Q: The target is PqqA binding protein from Gammaproteobacteria: MTLTVPKMNPLFRLQFEKAQGCFVLLYPEGMVKLNESAAEILQLVDGSASVDEIHKQLQHKFPQAGDIRHDIEEFLLVAQEKRWISYV

The starting nanobody, numbered sequentially, is: QVQLQESGGGTVQPGGSLKLSCSAAPETFSRFLLIGWFRQAPGQEREFVAGIGWRTGNTYYADSVKGRFTISRDNAMNAVYLQMNSVKAEDTAVYYCAANELSPFSRGAEDFDYWGQGTQVTVSS

Predicted starting complex, target first:
Amino acid sequence: MTLTVPKMNPLFRLQFEKAQGCFVLLYPEGMVKLNESAAEILQLVDGSASVDEIHKQLQHKFPQAGDIRHDIEEFLLVAQEKRWISYV
Amino acid sequence: QVQLQESGGGTVQPGGSLKLSCSAAPETFSRFLLIGWFRQAPGQEREFVAGIGWRTGNTYYADSVKGRFTISRDNAMNAVYLQMNSVKAEDTAVYYCAANELSPFSRGAEDFDYWGQGTQVTVSS
Repeated sequence: MTLTVPKMNPLFRLQFEKAQGCFVLLYPEGMVKLNESAAEILQLVDGSASVDEIHKQLQHKFPQAGDIRHDIEEFLLVAQEKRWISYV
Repeated sequence: QVQLQESGGGTVQPGGSLKLSCSAAPETFSRFLLIGWFRQAPGQEREFVAGIGWRTGNTYYADSVKGRFTISRDNAMNAVYLQMNSVKAEDTAVYYCAANELSPFSRGAEDFDYWGQGTQVTVSS
């Protein structure tokens, strides 16, 4: 089994909060504020795009960021550990 | 309350070496995605120097320091180190330890939530 296609855990909901000016991740006990880059990754976590596809899309969108593959993988490890995501 | 503590700053000759340390209370670093170093010279914005993924050990460097500086971690001691070699006058700055929990691929100061007080590094003959 490979960890190639992430999906959001149904207990968590990604939402933009206009009052705070940022995306948040809502869950039963509270919420987590997300910075722009974390939100960009999670917006592509749809149970259909692979990590490779997420990397390609974000690299195209942020060409000035240099190689971001490892950053994306590190974040997804943390997100999986926090149970925000799982893999198909 | 998170408290990052820098040490190791001081005066060093051009071409010399200096090692900076950043420490915190036990279990503090395990909540972070990235820990690293910024620096600020007089009249300049804070700039990213180096960072390390706490879980992975992957290292990240600004182009201006690649090959000269090495970042490392000691998970057991809850510490991060910056080995500065072949220092130049341009490396003179206040160096800040900084950390973020959830800010992937961001290298701007605005994406770091936790900061030390800073330690002065001065490169002079």

A: All structures and binding effects here are computational predictions, with no experimental measurements behind them.

Q: In the binder's CDR3, F105 rests against target S37, I41, F62, I68, D71 and I72. What does F105R do?

A: The variant is predicted to bind more weakly, and no reliable binding pose emerges. This patch is largely hydrophobic, so burying a charged arginine there is probably costly.

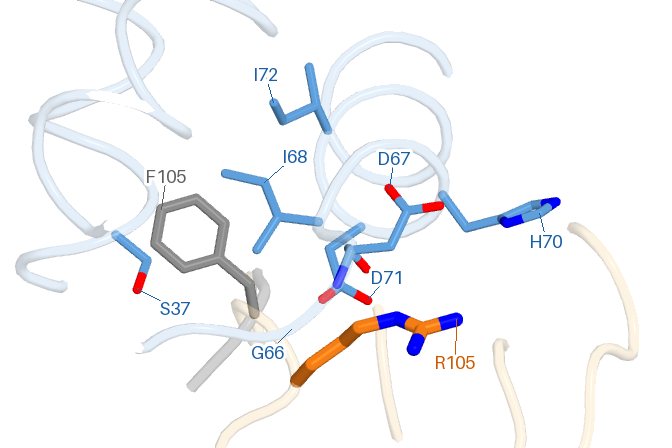
F105R near target I41, I68, D71 and I72, with the old side chain gray, the new one orange and target residues blue. Here and below, any dashes link polar atoms that lie close in one sampled model; the description keeps to bonds found in a majority of the models.

Q: T56 in CDR2 hydrogen bonds to target E74 and packs against it. How does T56N fare?

A: Predicted affinity decreases, and the binder's placement becomes uncertain. Asparagine can also donate hydrogen bonds, but may lack the geometry of threonine's hydroxyl and methyl groups.

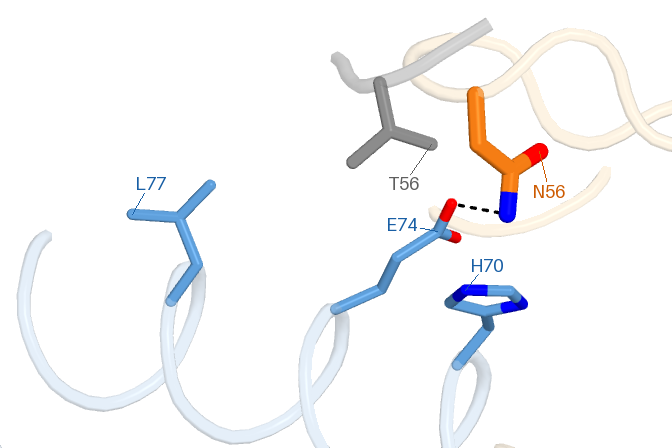
T56N beside target H70, E74 and L77.

Q: R107 in CDR3 forms a salt bridge with target D71. What about R107L?

A: It is expected to hurt, and the complex cannot be modelled with confidence. Leucine has no charge to pair with the aspartate, which plausibly explains the loss.

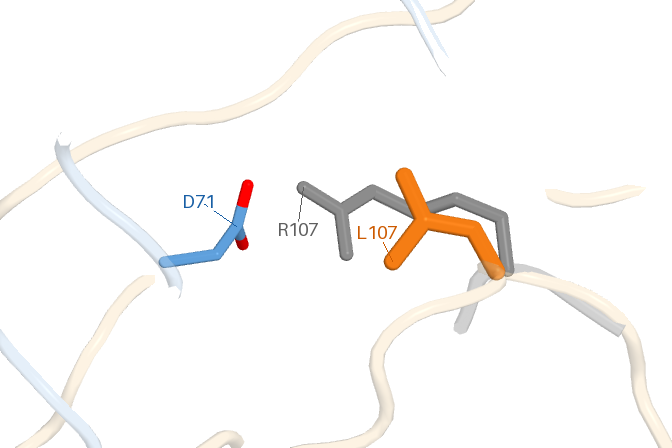
R107L and target D71, with the variant superimposed on the earlier pose.

Q: P104 in CDR3 contacts target S37, A38, I41, D71 and F75, with a backbone hydrogen bond to S37. And P104I?

A: The predicted effect is negative, with no dependable pose. Proline restricts the backbone and may hold the loop in a shape that isoleucine does not maintain.

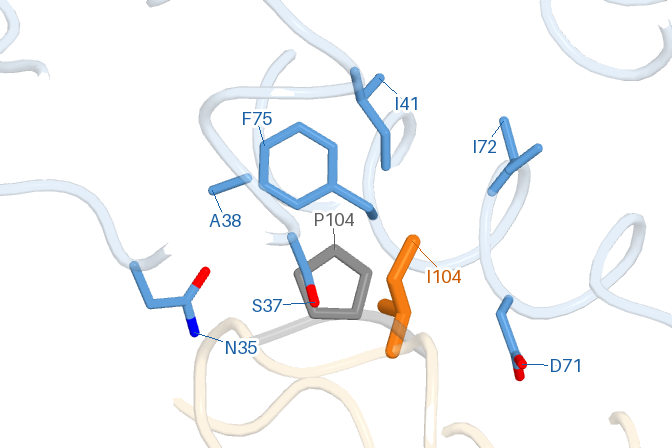
P104I among target S37, A38, I41, D71 and F75.

Q: What if F105H puts a different ring against the target patch around I41, F62 and I68?

A: This variant is predicted to bind more weakly, and its docking is unresolved. Histidine is smaller and more polar than phenylalanine, so a ring alone seems insufficient here.

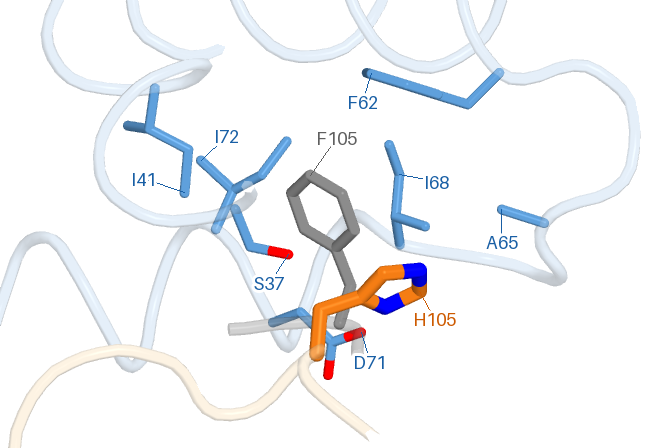
F105H facing target I41, F62, I68 and I72.

Q: L33 in CDR1 touches target E74, and N58 in CDR2 hydrogen bonds to it. What happens with L33V and N58R together?

A: Predicted affinity decreases. One side chain shortens while the other becomes long and charged, but without a trustworthy pose or separate variants, neither can be blamed. The starting design remains the current lead.

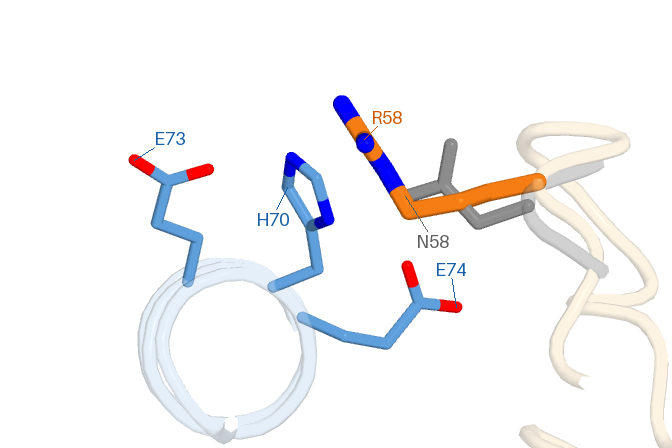
N58R, from the paired variant, near target H70, E73 and E74.

Q: L102 in CDR3 leans on target W84. What comes of L102P?

A: The mutation is expected to hurt, and it leaves the binding mode unclear. Proline shortens the side chain's reach and removes the backbone NH, which could disturb both packing and loop shape.

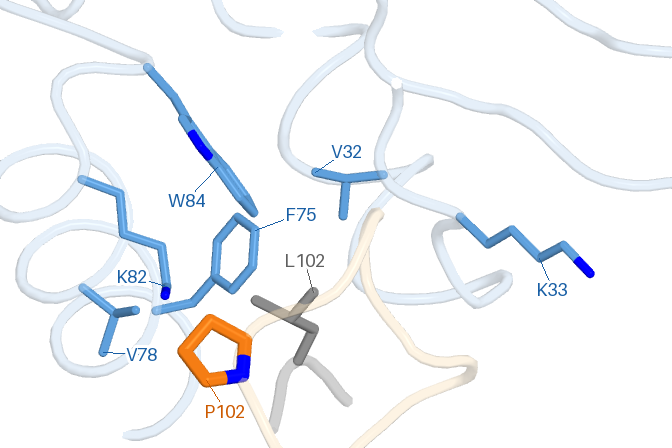
L102P near target F75, V78 and W84, with the variant overlaid on the earlier pose.

Q: How does F105W compare with the phenylalanine lying on target I41, F62, I68 and their neighbors?

A: It is predicted to bind much more tightly and becomes the current lead. Tryptophan keeps the old contacts, reaches target E40, L58 and A65, and gains a backbone hydrogen bond to D71. The larger aromatic ring probably fills this hydrophobic patch more completely.

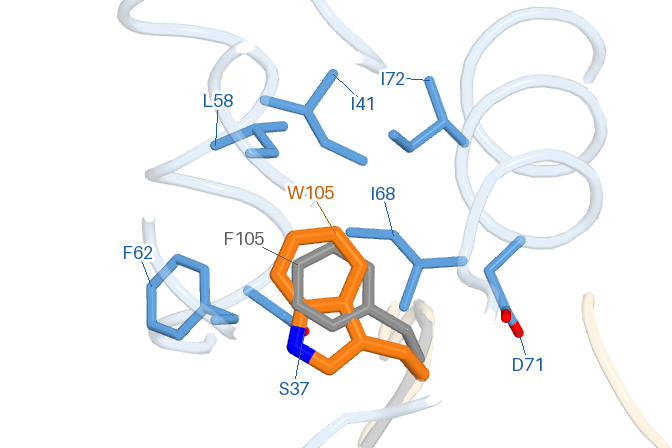
F105W against target I41, L58, F62, I68 and D71.

Q: In this lead, binder N58 touches target H70 and hydrogen bonds to E74. What does N58Y change?

A: Predicted affinity increases, so the mutation is carried forward. Tyrosine stays against H70 but gives up the bond to E74. Binder W54 and R55 gain backbone hydrogen bonds to E74, and L33 reaches target V78. Meanwhile, binder Y60 loses its bond to E74 and P104 leaves target D71. A broad ring against H70 may help CDR2 settle more favorably.

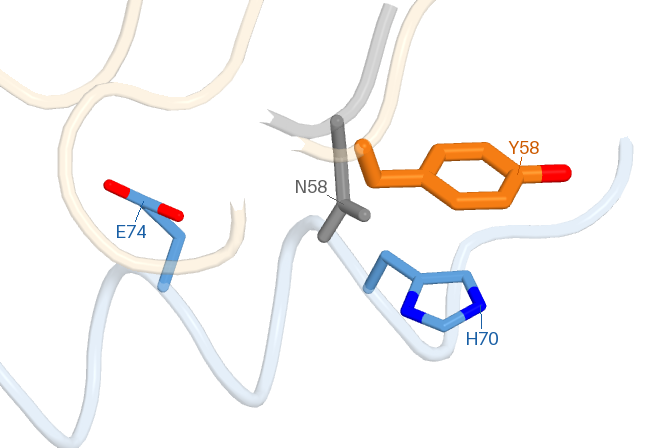
N58Y beside target H70 and E74.

Q: W105 now covers target S37, I41, L58, F62, I68, D71 and I72, with a backbone hydrogen bond to D71. What about W105I?

A: The predicted effect is strongly negative. Isoleucine touches only S37, F62 and I68, the bond to D71 disappears, and binder P104 loses its backbone bond to target S37. Being hydrophobic is apparently not enough without the reach of a broad ring.

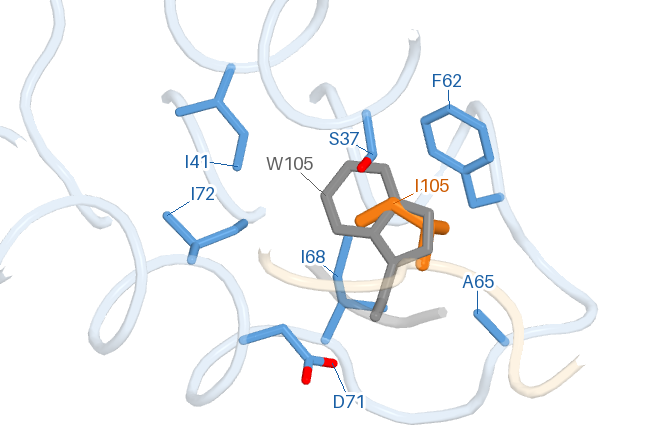
W105I with target S37, I41, F62, I68 and I72.

Q: Binder L102 still sits against target W84. How does L102A do?

A: It is predicted to bind more weakly. Alanine gains a backbone hydrogen bond to target N35 but no longer reaches W84, and the lost hydrophobic packing likely outweighs that bond.

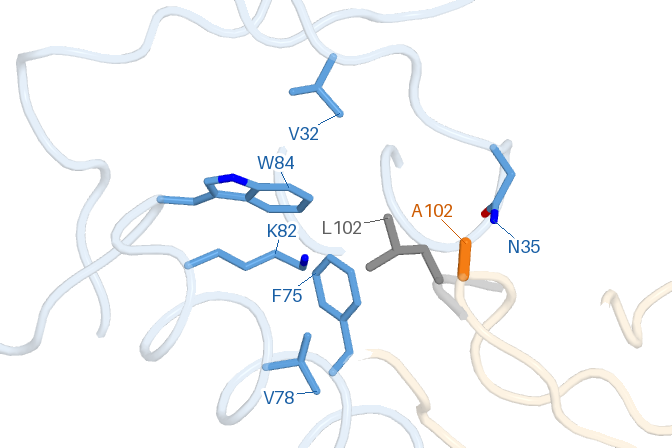
L102A near target N35, F75 and W84.

Q: Binder L33 touches target E74, F75 and V78, while W105 spans the patch that includes target L58 and bonds to D71. What do L33A and W105F do together?

A: The pair is expected to help, and this variant becomes the current lead. A33 only grazes E74 and V78, while F105 recovers its original contacts, without L58 or the bond to D71. Binder T56 now touches target E73, and L102 gains contact with target L34 and a backbone bond to N35. Binder S103 loses its bond to N35, and P104 parts from target S37.

The smaller residue at 33 may let the loops reseat, but the contacts do not clearly explain the gain. Neither mutation is isolated, so this does not show that phenylalanine beats tryptophan.

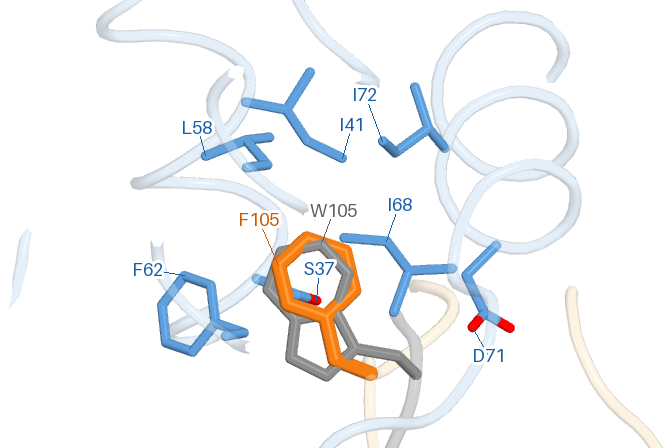
W105F, from the paired variant, among target I41, L58, F62 and I68.

Q: W54 and R55 in CDR2 both make backbone hydrogen bonds to target E74. R55 also forms salt bridges with E74 and E81 and lies along L77 and V78. What about W54K with R55M?

A: Predicted affinity decreases. The backbone bonds survive, and methionine packs against E74, L77 and V78, but the salt bridges vanish and K54 supplies no replacement. Lost charge pairing is a plausible cause, although removing the tryptophan could also contribute.

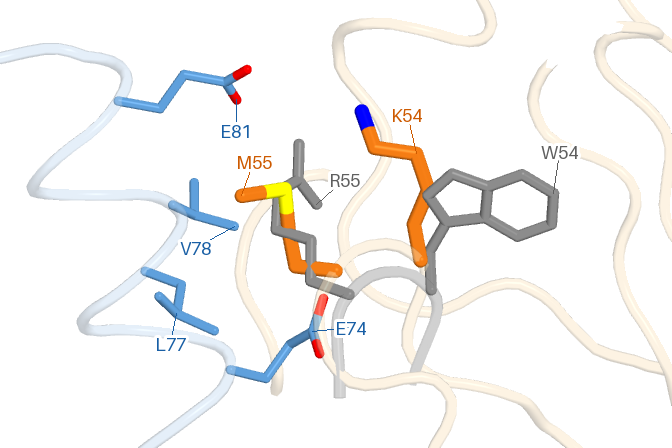
R55M and W54K near target E74, L77, V78 and E81.

Q: With binder F105 back against target I41, F62, I68 and I72, what does F105K do?

A: The variant is predicted to bind far more weakly. Lysine leaves those residues for a salt bridge with target E36, plus packing and a backbone bond at S37. Binder T56 loses contact with target E73, while L102 and S103 lose their bonds to target N35 and D71, respectively. The new charge pair seems a poor trade for covering the hydrophobic patch.

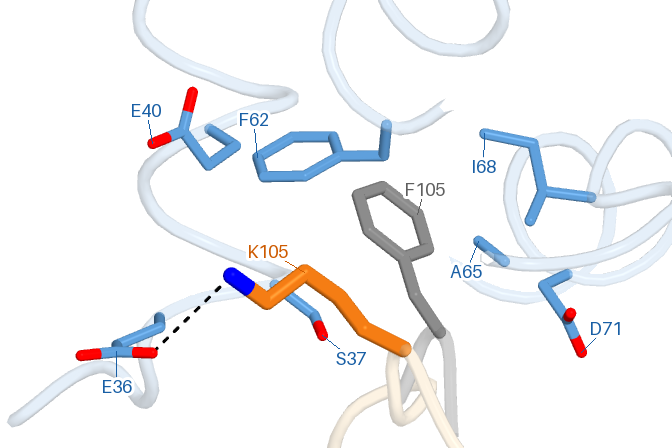
F105K with target E36, S37, F62 and I68.

Q: Binder L102 now contacts target L34, N35, F75 and W84, with a backbone bond to N35. How does L102I compare?

A: The predicted effect is negative. Isoleucine keeps N35 and F75 and adds A38, but loses L34 and W84. The two side chains are the same size, so the position of the branch probably matters.

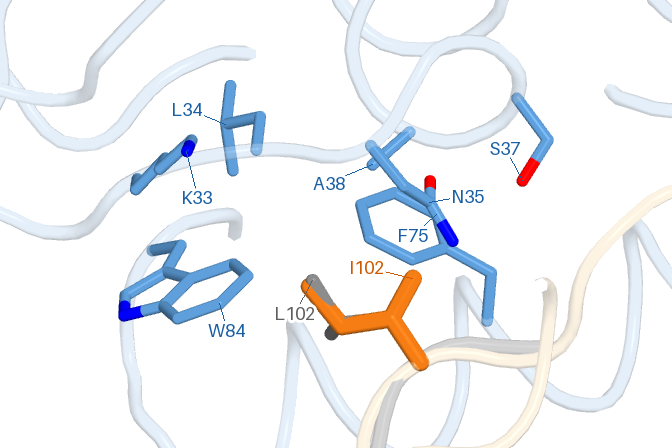
L102I among target L34, N35, A38, F75 and W84.

Q: Binder Y58 lies against target H70. What follows from Y58Q?

A: It is expected to hurt. Glutamine keeps that contact and adds a hydrogen bond to H70, yet binder Y60 stops packing against target D71. Tyrosine's flat surface may be worth more here than an extra polar bond.

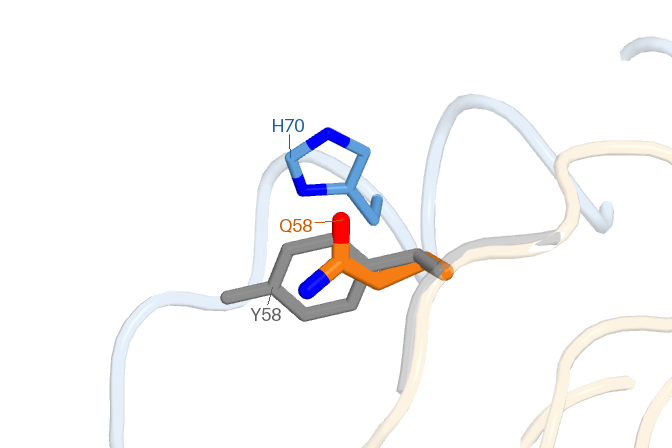
Y58Q next to target H70.

Q: Y60 in CDR2 packs against target D71 and hydrogen bonds to it. And Y60N?

A: Predicted affinity is essentially unchanged, and the current lead keeps its tyrosine. Asparagine makes no persistent target contact, and binder L102 stops packing against target N35. Y60 seems dispensable, perhaps because binder S103 and R107 also engage D71.

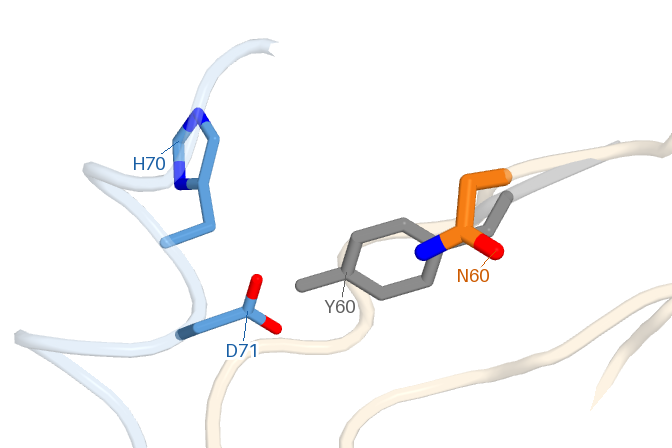
Y60N near target H70 and D71.

Q: Binder T56 touches target E73 and E74, with side-chain and backbone hydrogen bonds to E74, and Y58 rests on H70. What do T56S and Y58R do together?

A: Predicted affinity decreases sharply. Serine keeps a hydrogen bond to E74 but loses the packing and the backbone bond. Arginine touches and hydrogen bonds to H70 and forms a salt bridge with E73. However, binder W54 and R55 lose their backbone bonds to E74, and R55 loses its salt bridge there. The disrupted network around E74 is the likely cause, though it cannot be pinned on either mutation alone.

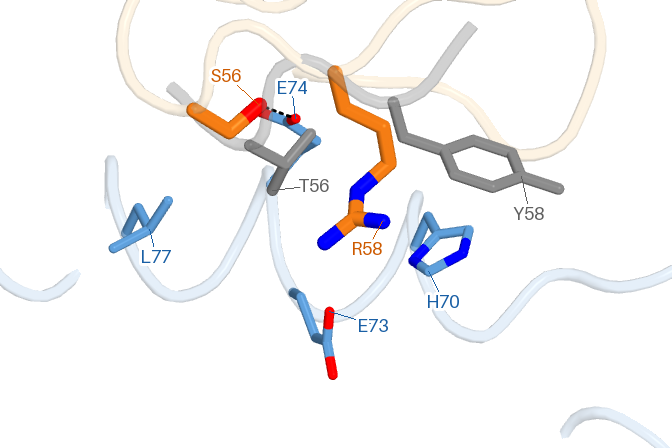
T56S and Y58R with target H70, E73, E74 and L77.

Q: Which design comes out best overall?

A: The one carrying L33A and N58Y, with position 105 returned to phenylalanine. It is predicted to bind much more tightly than the start, and its interface is modelled with confidence.

Its sequence is: QVQLQESGGGTVQPGGSLKLSCSAAPETFSRFALIGWFRQAPGQEREFVAGIGWRTGYTYYADSVKGRFTISRDNAMNAVYLQMNSVKAEDTAVYYCAANELSPFSRGAEDFDYWGQGTQVTVSS

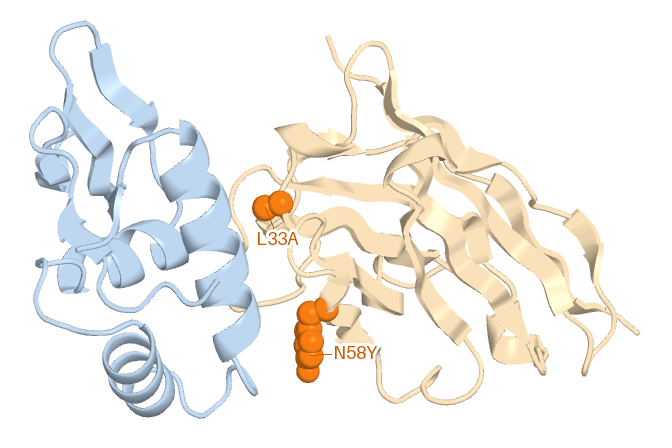
The final complex, with the target pale blue, the binder pale orange and side chains that differ from the start as orange spheres.

Q: What does this target want from a binder?

A: The predictions favor a large hydrophobic aromatic, phenylalanine or tryptophan, at binder position 105 to cover target I41, F62, I68 and I72. Charged residues, histidine and isoleucine all fare worse there. Leucine is preferred at 102, reaching target L34, F75 and W84, over alanine, isoleucine or proline. In the starting design, proline at 104 is favored over isoleucine.

On the target's acidic surface, the predictions favor binder R107 paired with D71, R55 paired with E74 and E81, and T56 supporting the CDR2 hydrogen bonds around E74. Tyrosine at 58 suits target H70. A small residue at 33 is accommodated, though its own contribution is unresolved, and Y60 appears optional. Trading close hydrophobic packing or the E74 network for a new hydrogen bond or salt bridge is predicted to weaken binding.